A nanobody against a pyridoxamine 5'-phosphate oxidase N-terminal domain-containing protein

The target is a pyridoxamine 5'-phosphate oxidase N-terminal domain-containing protein.

Target sequence: MATDPRNPSDSYLSFWREYHMCTLTTPRPNGTPHVVAVGVTYDPEGGYARVITNKHSRKVANVLAAGPDGARVAVCQVDRRRWATLEGVAHIRTEAEAVADAVARYAERYGRTPAENPDRVVIEIALTRAMGRA

Starting nanobody, numbered sequentially rather than by an antibody scheme: EVQLVESGGGLVQPGRSLTLSCAASGFTISGFVMTWYRQAPGKQRELVAFIFLGIPYYADSVKGRFTISRDNAKNSIYLQMNSLRPEDTALYYCAAYRLPRGGSSRSVTYWGQGTQVTVSS

In silico complex, binder last:
């Protein structure tokens, strides 16, 4: 069931705060889907989802290839009968403040602070749709 | 005053090579996604290659034949085009875009005028 990503139900938000690995789908330049496992943090107040990753990765290249307007992407998590998908438009953030904020959010959700990595960037997804059954 | 100036286009036979250059002025390329596009008559503009943070990307149609590189000291990027084919015939553009910052979705994009590459017998 689709809902406003800035106004999730308590159960939907709780599901995104639990420890779950997710998928990220990005478009390749030829339009075919690229899907990989990622950690995701969901910020309904700001209207974002965030994925921390390495600047060398294919998912980063896919987002950059979409150009200045950004890439249409989706993240999804599944736990038996519960599932949740967030959709939106992604851009790459490289500035230290944005990376530090995303790392802090990751650490809160997943209970681990990632090792420092000068190659770390953020896929920041401006959310347009939330779906699922949690 | 921002400029991107392409050069190095020309008429060549199939199987030959060309090197395109794009010299930037009015901004420092190191903070930008530097891109080569091409457009053949009657066709949509196509991404050829880009380079960001030293990491190149290539469209499938040119992978293995074309090489993008960057020279920060000359504030320039290059496209080495080997094994040219008639379907590579196009106007080649250099473009630069800066990633959006903060809550702003607007990014800055600069375009060159283009340099013609024609691959014909």
């Amino acid at each position: 069931m689709a809902t406003d990503p800035r106004n999730p139900s308590d159960s939907y938000l709780s599901f995104w705060r639990e420890y779950h690995m997710c998928t990220l789908t990005t478009p390749r330049p030829n339009g075919t889907p690229h899907v990989v496992a990622v950690g995701v943090t969901y910020d309904p107040e700001g209207g974002y989802a965030r994925v921390i990753t390495n600047k060398h990765s294919r998912k980063v290249a896919n987002v950059l290839a979409a150009g200045p307007d950004g890439a249409r992407v989706a993240v999804c998590q599944v736990d038996r009968r519960r599932w949740a998908t967030l959709e939106g438009v992604a851009h790459i953030r490289t500035e230290a403040e944005a990376v530090a904020d995303a790392v802090a959010r990751y650490a809160e959700r997943y209970g681990r602070t990632p090792a420092e990595n000068p190659d770390r960037v953020v896929i920041e997804i401006a959310l347009t749709r939330a779906m699922g059954r949690a | 005053e921002v400029q991107l100036v392409e050069s190095g286009g020309g008429l060549v036979q199939p199987g030959r090579s060309l090197t395109l250059s794009c010299a930037a002025s009015g901004f420092t390329i190191s903070g930008f996604v530097m891109t080569w596009y091409r457009q053949a008559p009657g066709k949509q503009r196509e991404l050829v290659a880009f380079i960001f943070l030293g990491i190149p990307y290539y469209a499938d149609s040119v992978k293995g034949r074309f090489t993008i590189s960057r020279d920060n000291a000359k504030n320039s990027i290059y496209l080495q085009m080997n094994s040219l084919r008639p379907e590579d015939t196009a106007l080649y553009y250099c473009a630069a875009y800066r990633l959006p910052r903060g809550g702003s979705s607007r990014s800055v994009t600069y375009w060159g005028q283009g340099t013609q590459v024609t691959v014909s017998s």

Every structure and every effect on binding described here is a computed prediction, not a measurement.

1. Design 1 carries Val33→Met in CDR1 of the binder, where the valine only grazes Leu64 on a target helix. Predicted affinity falls sharply, and the starting design remains the running best. The variant cannot be placed on the target with confidence, so its contacts are unknown. The site may have too little room for a longer side chain.

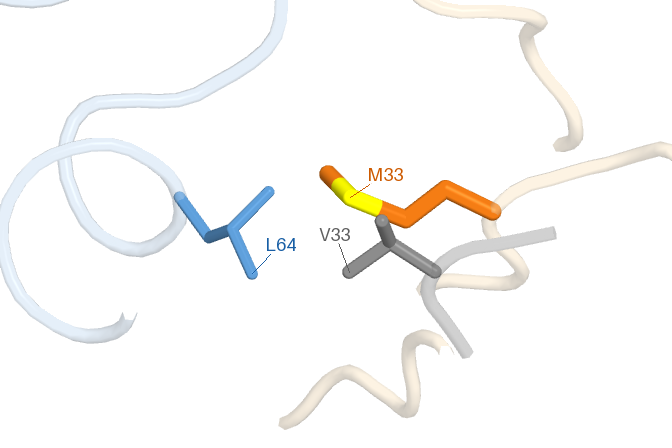
Val33→Met beside target Leu64, with the old side chain in gray, the new one in orange and the target in blue. The close-ups each come from a single predicted structure, whose polar contacts are dashed; a bond that most other predictions lack is treated as absent in the text.

2. Leu99→Phe changes a CDR3 residue that rests against Ile92 in a target strand. The mutation is computed to be about neutral, and leucine stays. The ring keeps the Ile92 contact and also reaches target Leu64, Pro68 and His91. The contacts do not explain why this wider reach brings no benefit.

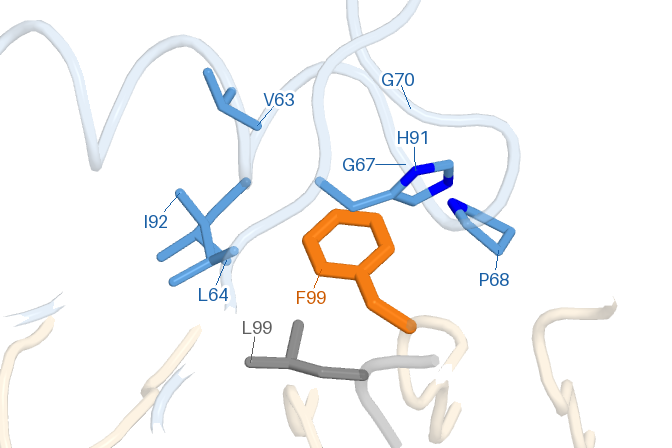
Leu99→Phe among target residues including Leu64, Pro68, His91 and Ile92.

3. Thr109→Tyr replaces a CDR3 threonine that just brushes Pro68 in a target loop. The result is a predicted gain, and this design becomes the running best. The tyrosine now lies against Pro68. Aromatic rings pair well with the ring of proline, and the larger side chain probably covers surface that threonine leaves exposed.

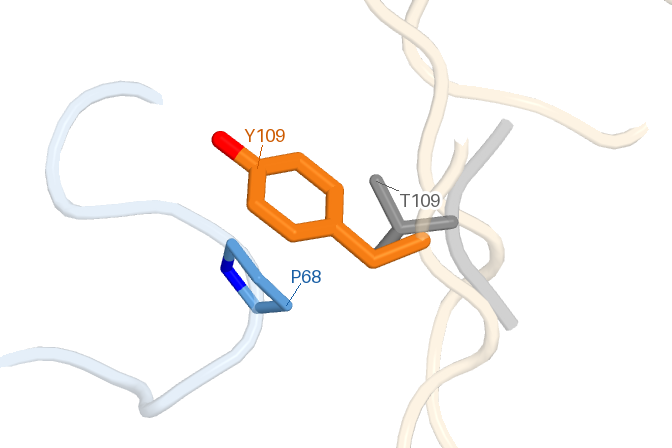
Thr109→Tyr next to target Pro68.

4. With Tyr109 carried forward, Phe52→Leu alters a CDR2 residue that touches target Leu64 and Thr94. The mutation is computed to be strongly unfavorable and is dropped. No reliable complex emerges. Leucine is still hydrophobic, which suggests that this position also depends on the size or flat shape of a ring.

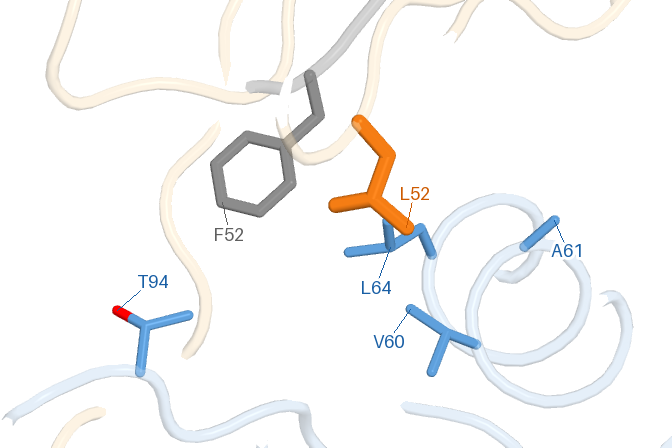
Phe52→Leu, superimposed on the earlier design's pose, with target Val60, Ala61, Leu64 and Thr94.

5. Val33→Tyr puts an aromatic ring in place of the CDR1 valine at the edge of target Leu64. A large predicted loss follows, and the running best keeps valine. The model finds no convincing arrangement for the two proteins. Methionine and tyrosine differ in chemistry but are both larger than valine, so crowding is a plausible common cause. A residue with little target contact need not have free space around it.

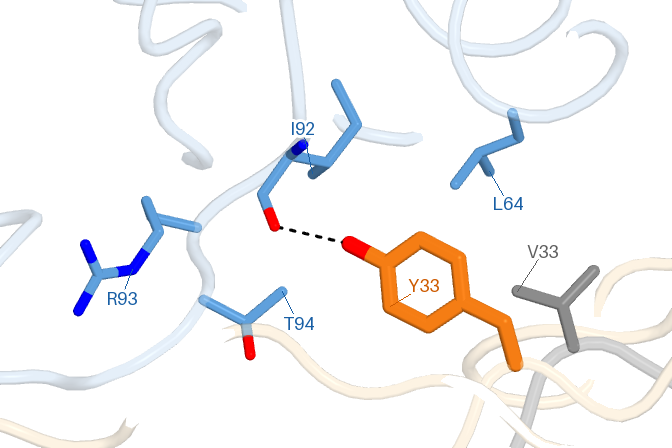
Val33→Tyr with target Leu64, Ile92, Arg93 and Thr94.

6. Phe52→Trp enlarges the CDR2 ring that meets target Leu64 and Thr94. Predicted affinity rises, and Trp52 joins Tyr109 in the running best. The indole preserves those contacts and extends to target Lys55 and Ile92, while the binder's framework Leu47 picks up target Pro29. The broader ring probably fills more of the space between the target's helix, strand and neighboring loops.

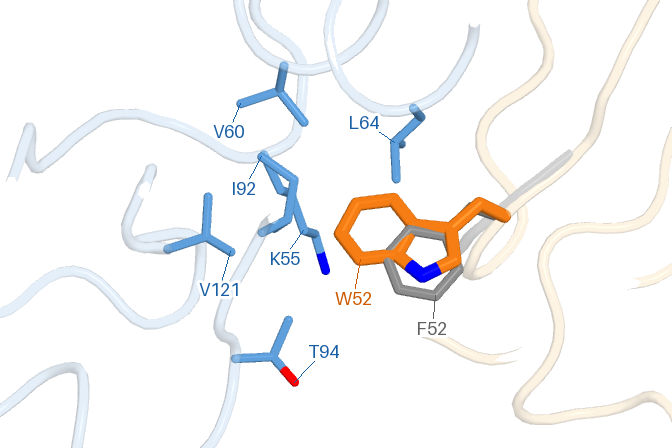
Phe52→Trp among target Lys55, Val60, Leu64, Ile92, Thr94 and Val121.

7. Trp52→Gln substitutes a flexible amide for the indole lying against target Lys55, Leu64, Ile92 and Thr94. Predicted affinity falls far below that of the running best, so tryptophan is retained. The variant's binding mode is uncertain. Glutamine can donate a hydrogen bond as tryptophan can, but it lacks the broad nonpolar face that the target's leucine and isoleucine appear to need.

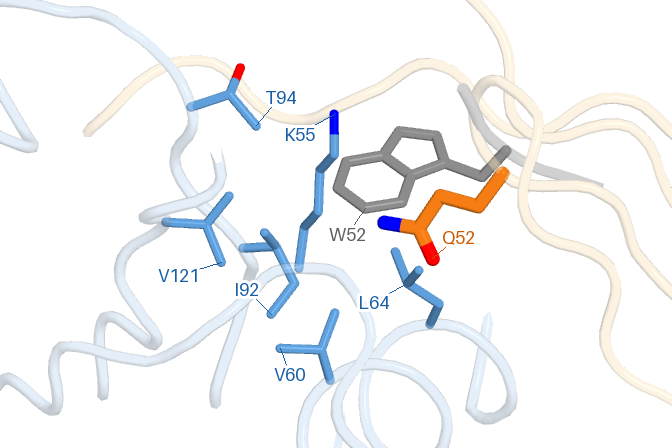
Trp52→Gln, overlaid on the earlier design's pose, near target Lys55, Leu64, Ile92 and Thr94.

8. Trp52→Tyr exchanges the same indole, which spans from target Lys55 to Ile92, for a phenol. This is computed to be highly unfavorable, and the running best is unchanged. Tyrosine still touches target Leu64 and Thr94 but loses Lys55 and Ile92, while binder Leu99 gains contact with Leu64. The shorter reach probably contributes to the loss, and the hydroxyl may also be costly to bury among nonpolar groups.

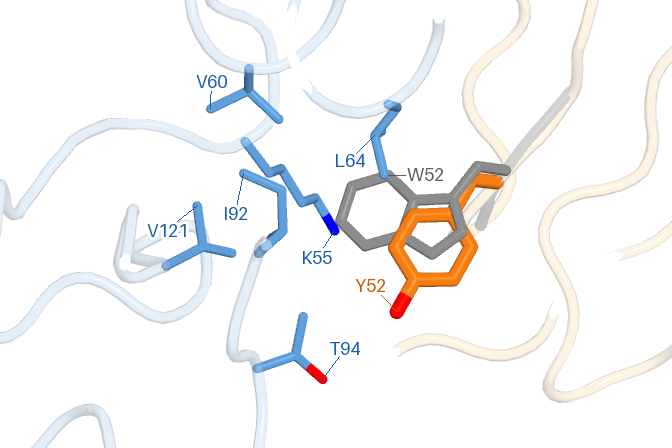
Trp52→Tyr with target residues including Lys55, Leu64, Ile92 and Thr94.

9. Tyr57→Asp places a negative charge in CDR2, where the tyrosine of the running best leans on target Pro29 and Arg58. The mutation is computed to be favorable and is carried forward with Trp52 and Tyr109. Aspartate forms a salt bridge with Arg58 on the target helix, and neither it nor binder Leu47 now touches Pro29. Pairing the arginine's charge seems to be worth more than the packing given up.

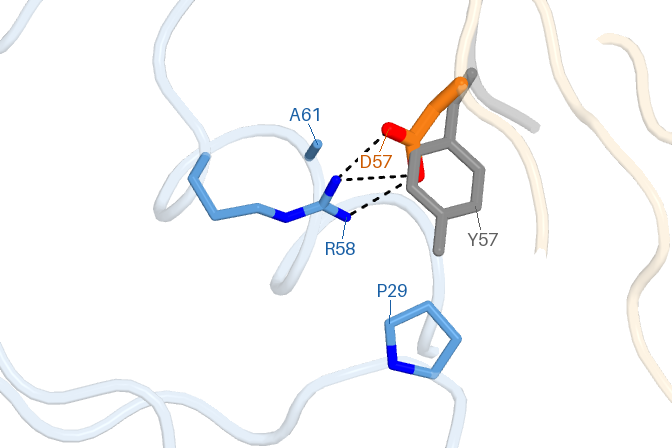
Tyr57→Asp with target Pro29, Arg58 and Ala61.

10. Tyr97→Asn shortens a CDR3 side chain that hydrogen-bonds to the backbone of target Leu64 and lies across Gly67 and Pro68. The predicted loss is large, and Tyr97 stays. Asparagine retains only the Pro68 contact. Elsewhere, binder Trp52 meets target Val60, binder Leu99 meets Leu64, and binder Ser107 hydrogen-bonds to the Pro68 backbone, but these do not compensate. Although polar, asparagine is probably too short to reach the backbone at the end of the helix.

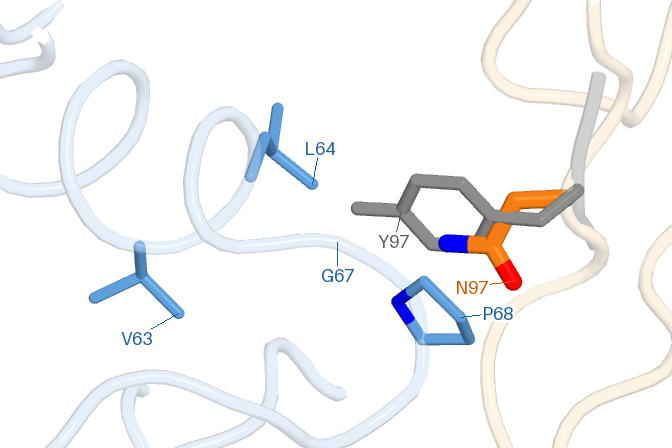
Tyr97→Asn beside target Val63, Leu64, Gly67 and Pro68.

11. Gly103→Asp adds a carboxylate at a CDR3 position in marginal contact with target Arg93 and Glu124. Predicted affinity is essentially unchanged, and the running best keeps glycine. The aspartate finds no lasting partner on the target, and the binder's framework Lys63 sits near the similarly charged target Arg58. Unlike Asp57, this acid forms no salt bridge, which may be why it adds nothing.

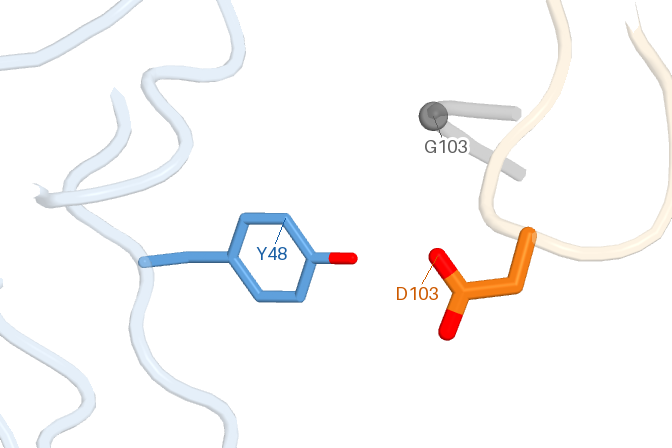
Gly103→Asp near target Tyr48, with the earlier binder superimposed on the new pose.

12. Trp52→Asp sets a small acid where the CDR2 indole contacts target Lys55, Leu64, Ile92 and Thr94. Predicted affinity falls steeply, and the mutation is not kept. The model gives no trustworthy placement for the binder. Despite the nearby lysine, the site appears to behave as a nonpolar patch, where a carboxylate would shed water at a high cost and fill little space.

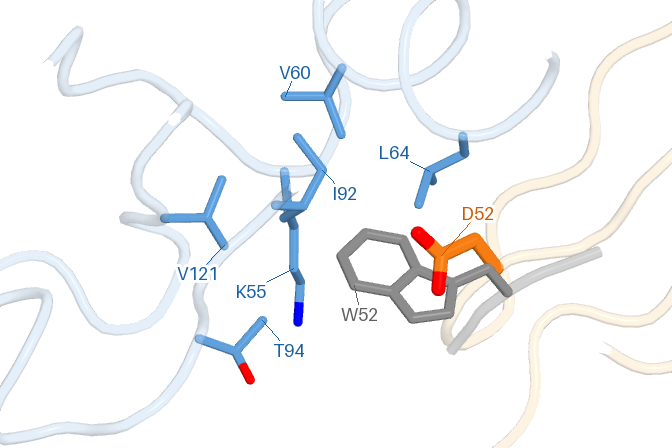
Trp52→Asp, laid over the earlier design's pose, with target Lys55, Leu64, Ile92 and Thr94.

13. Tyr97→Leu puts an aliphatic side chain in place of the CDR3 phenol that covers target Gly67 and Pro68 and bonds to the Leu64 backbone. The outcome is a heavy predicted loss, so tyrosine remains. Leucine keeps contact with Gly67 and Pro68 but cannot make the hydrogen bond. Binder Leu99 gains target Leu64, and new hydrogen bonds link the binder's Gly102 backbone to target Arg93 and its Ser107 to the Pro68 backbone. Asparagine and leucine both forfeit the bond to Leu64, which points to its importance, though neither separates the hydroxyl's role from the ring's.

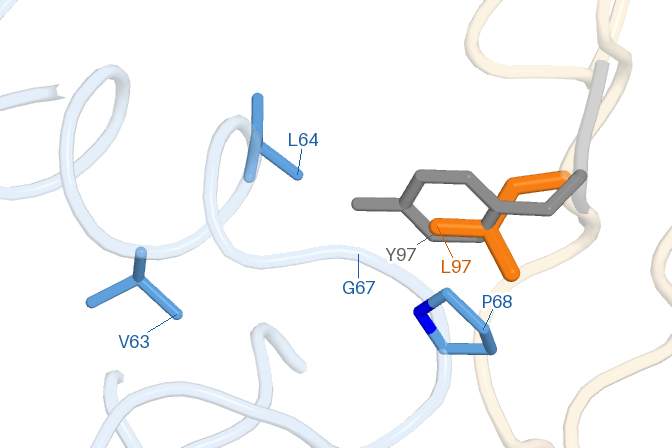
Tyr97→Leu beside target Val63, Leu64, Gly67 and Pro68.

14. Gly102→Trp adds a bulky ring where CDR3 skims target Tyr48, Arg93, Glu95 and Glu124. Computed affinity stays about level, and glycine is retained. The indole settles against target Tyr48 and Glu124, the backbone of binder Pro100 hydrogen-bonds to target Arg93, and binder Lys63 lies close to target Arg58. The new contacts may be offset by repulsion between those positive charges or by the loss of glycine's backbone freedom.

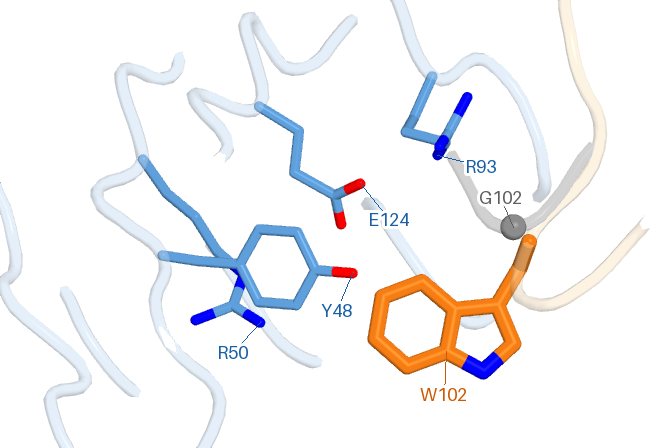
Gly102→Trp with target Tyr48, Arg50, Arg93 and Glu124.

15. Trp52→Ile brings a branched hydrophobic residue to the CDR2 site bordered by target Lys55, Leu64, Ile92 and Thr94. It is computed to be very unfavorable, and the running best stands. No well-defined complex is predicted. As with leucine, hydrophobicity without a broad ring seems insufficient here.

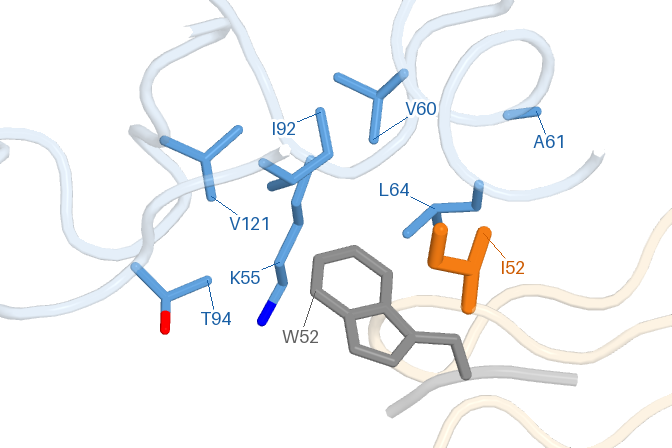
Trp52→Ile, superimposed on the earlier design's pose, near target Lys55, Leu64, Ile92 and Thr94.

The best of the series is design 9, which carries Phe52→Trp + Tyr57→Asp + Thr109→Tyr. Its interface is modelled with confidence, and its predicted affinity is far above that of the starting design.

Its sequence: EVQLVESGGGLVQPGRSLTLSCAASGFTISGFVMTWYRQAPGKQRELVAFIWLGIPDYADSVKGRFTISRDNAKNSIYLQMNSLRPEDTALYYCAAYRLPRGGSSRSVYYWGQGTQVTVSS

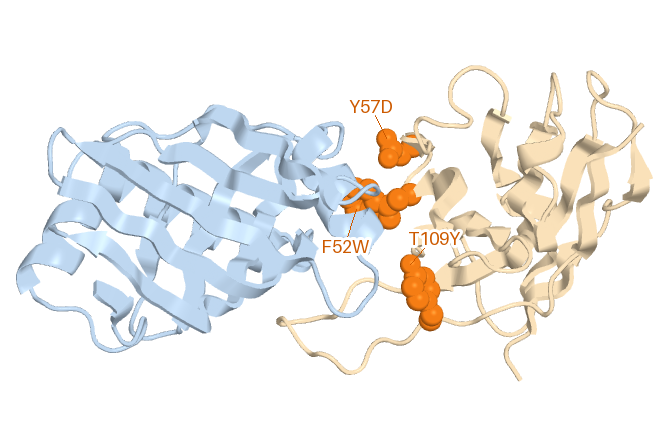
The whole final complex, with the target in pale blue, the binder in pale orange, and the side chains of binder Trp52, Asp57 and Tyr109 as orange spheres.

The predictions favor a binder that covers the target helix around Leu64 and the adjoining loops and strand. In CDR2, position 52 does best with tryptophan, which spans target Lys55, Leu64, Ile92 and Thr94, and position 57 prefers aspartate to tyrosine opposite target Arg58. In CDR3, the model favors tyrosine at 97, bonded to the target's Leu64 backbone, and another at 109, with both rings lying on target Gly67 and Pro68. Binder position 99 accepts leucine or phenylalanine against target Ile92.

Other binder residues complete the interface, though their preferences are untested. Leu47 and Phe50 rest on the target helix, Ile55 meets target Lys55 and His56, and Pro100 meets target His91.

The predictions argue against aliphatic residues, glutamine, aspartate or even tyrosine at binder position 52, against giving up the tyrosine at 97, and against enlarging Val33. Added bulk at 102 or negative charge at 103 brings no predicted gain, and extra contacts alone are a poor guide to computed affinity.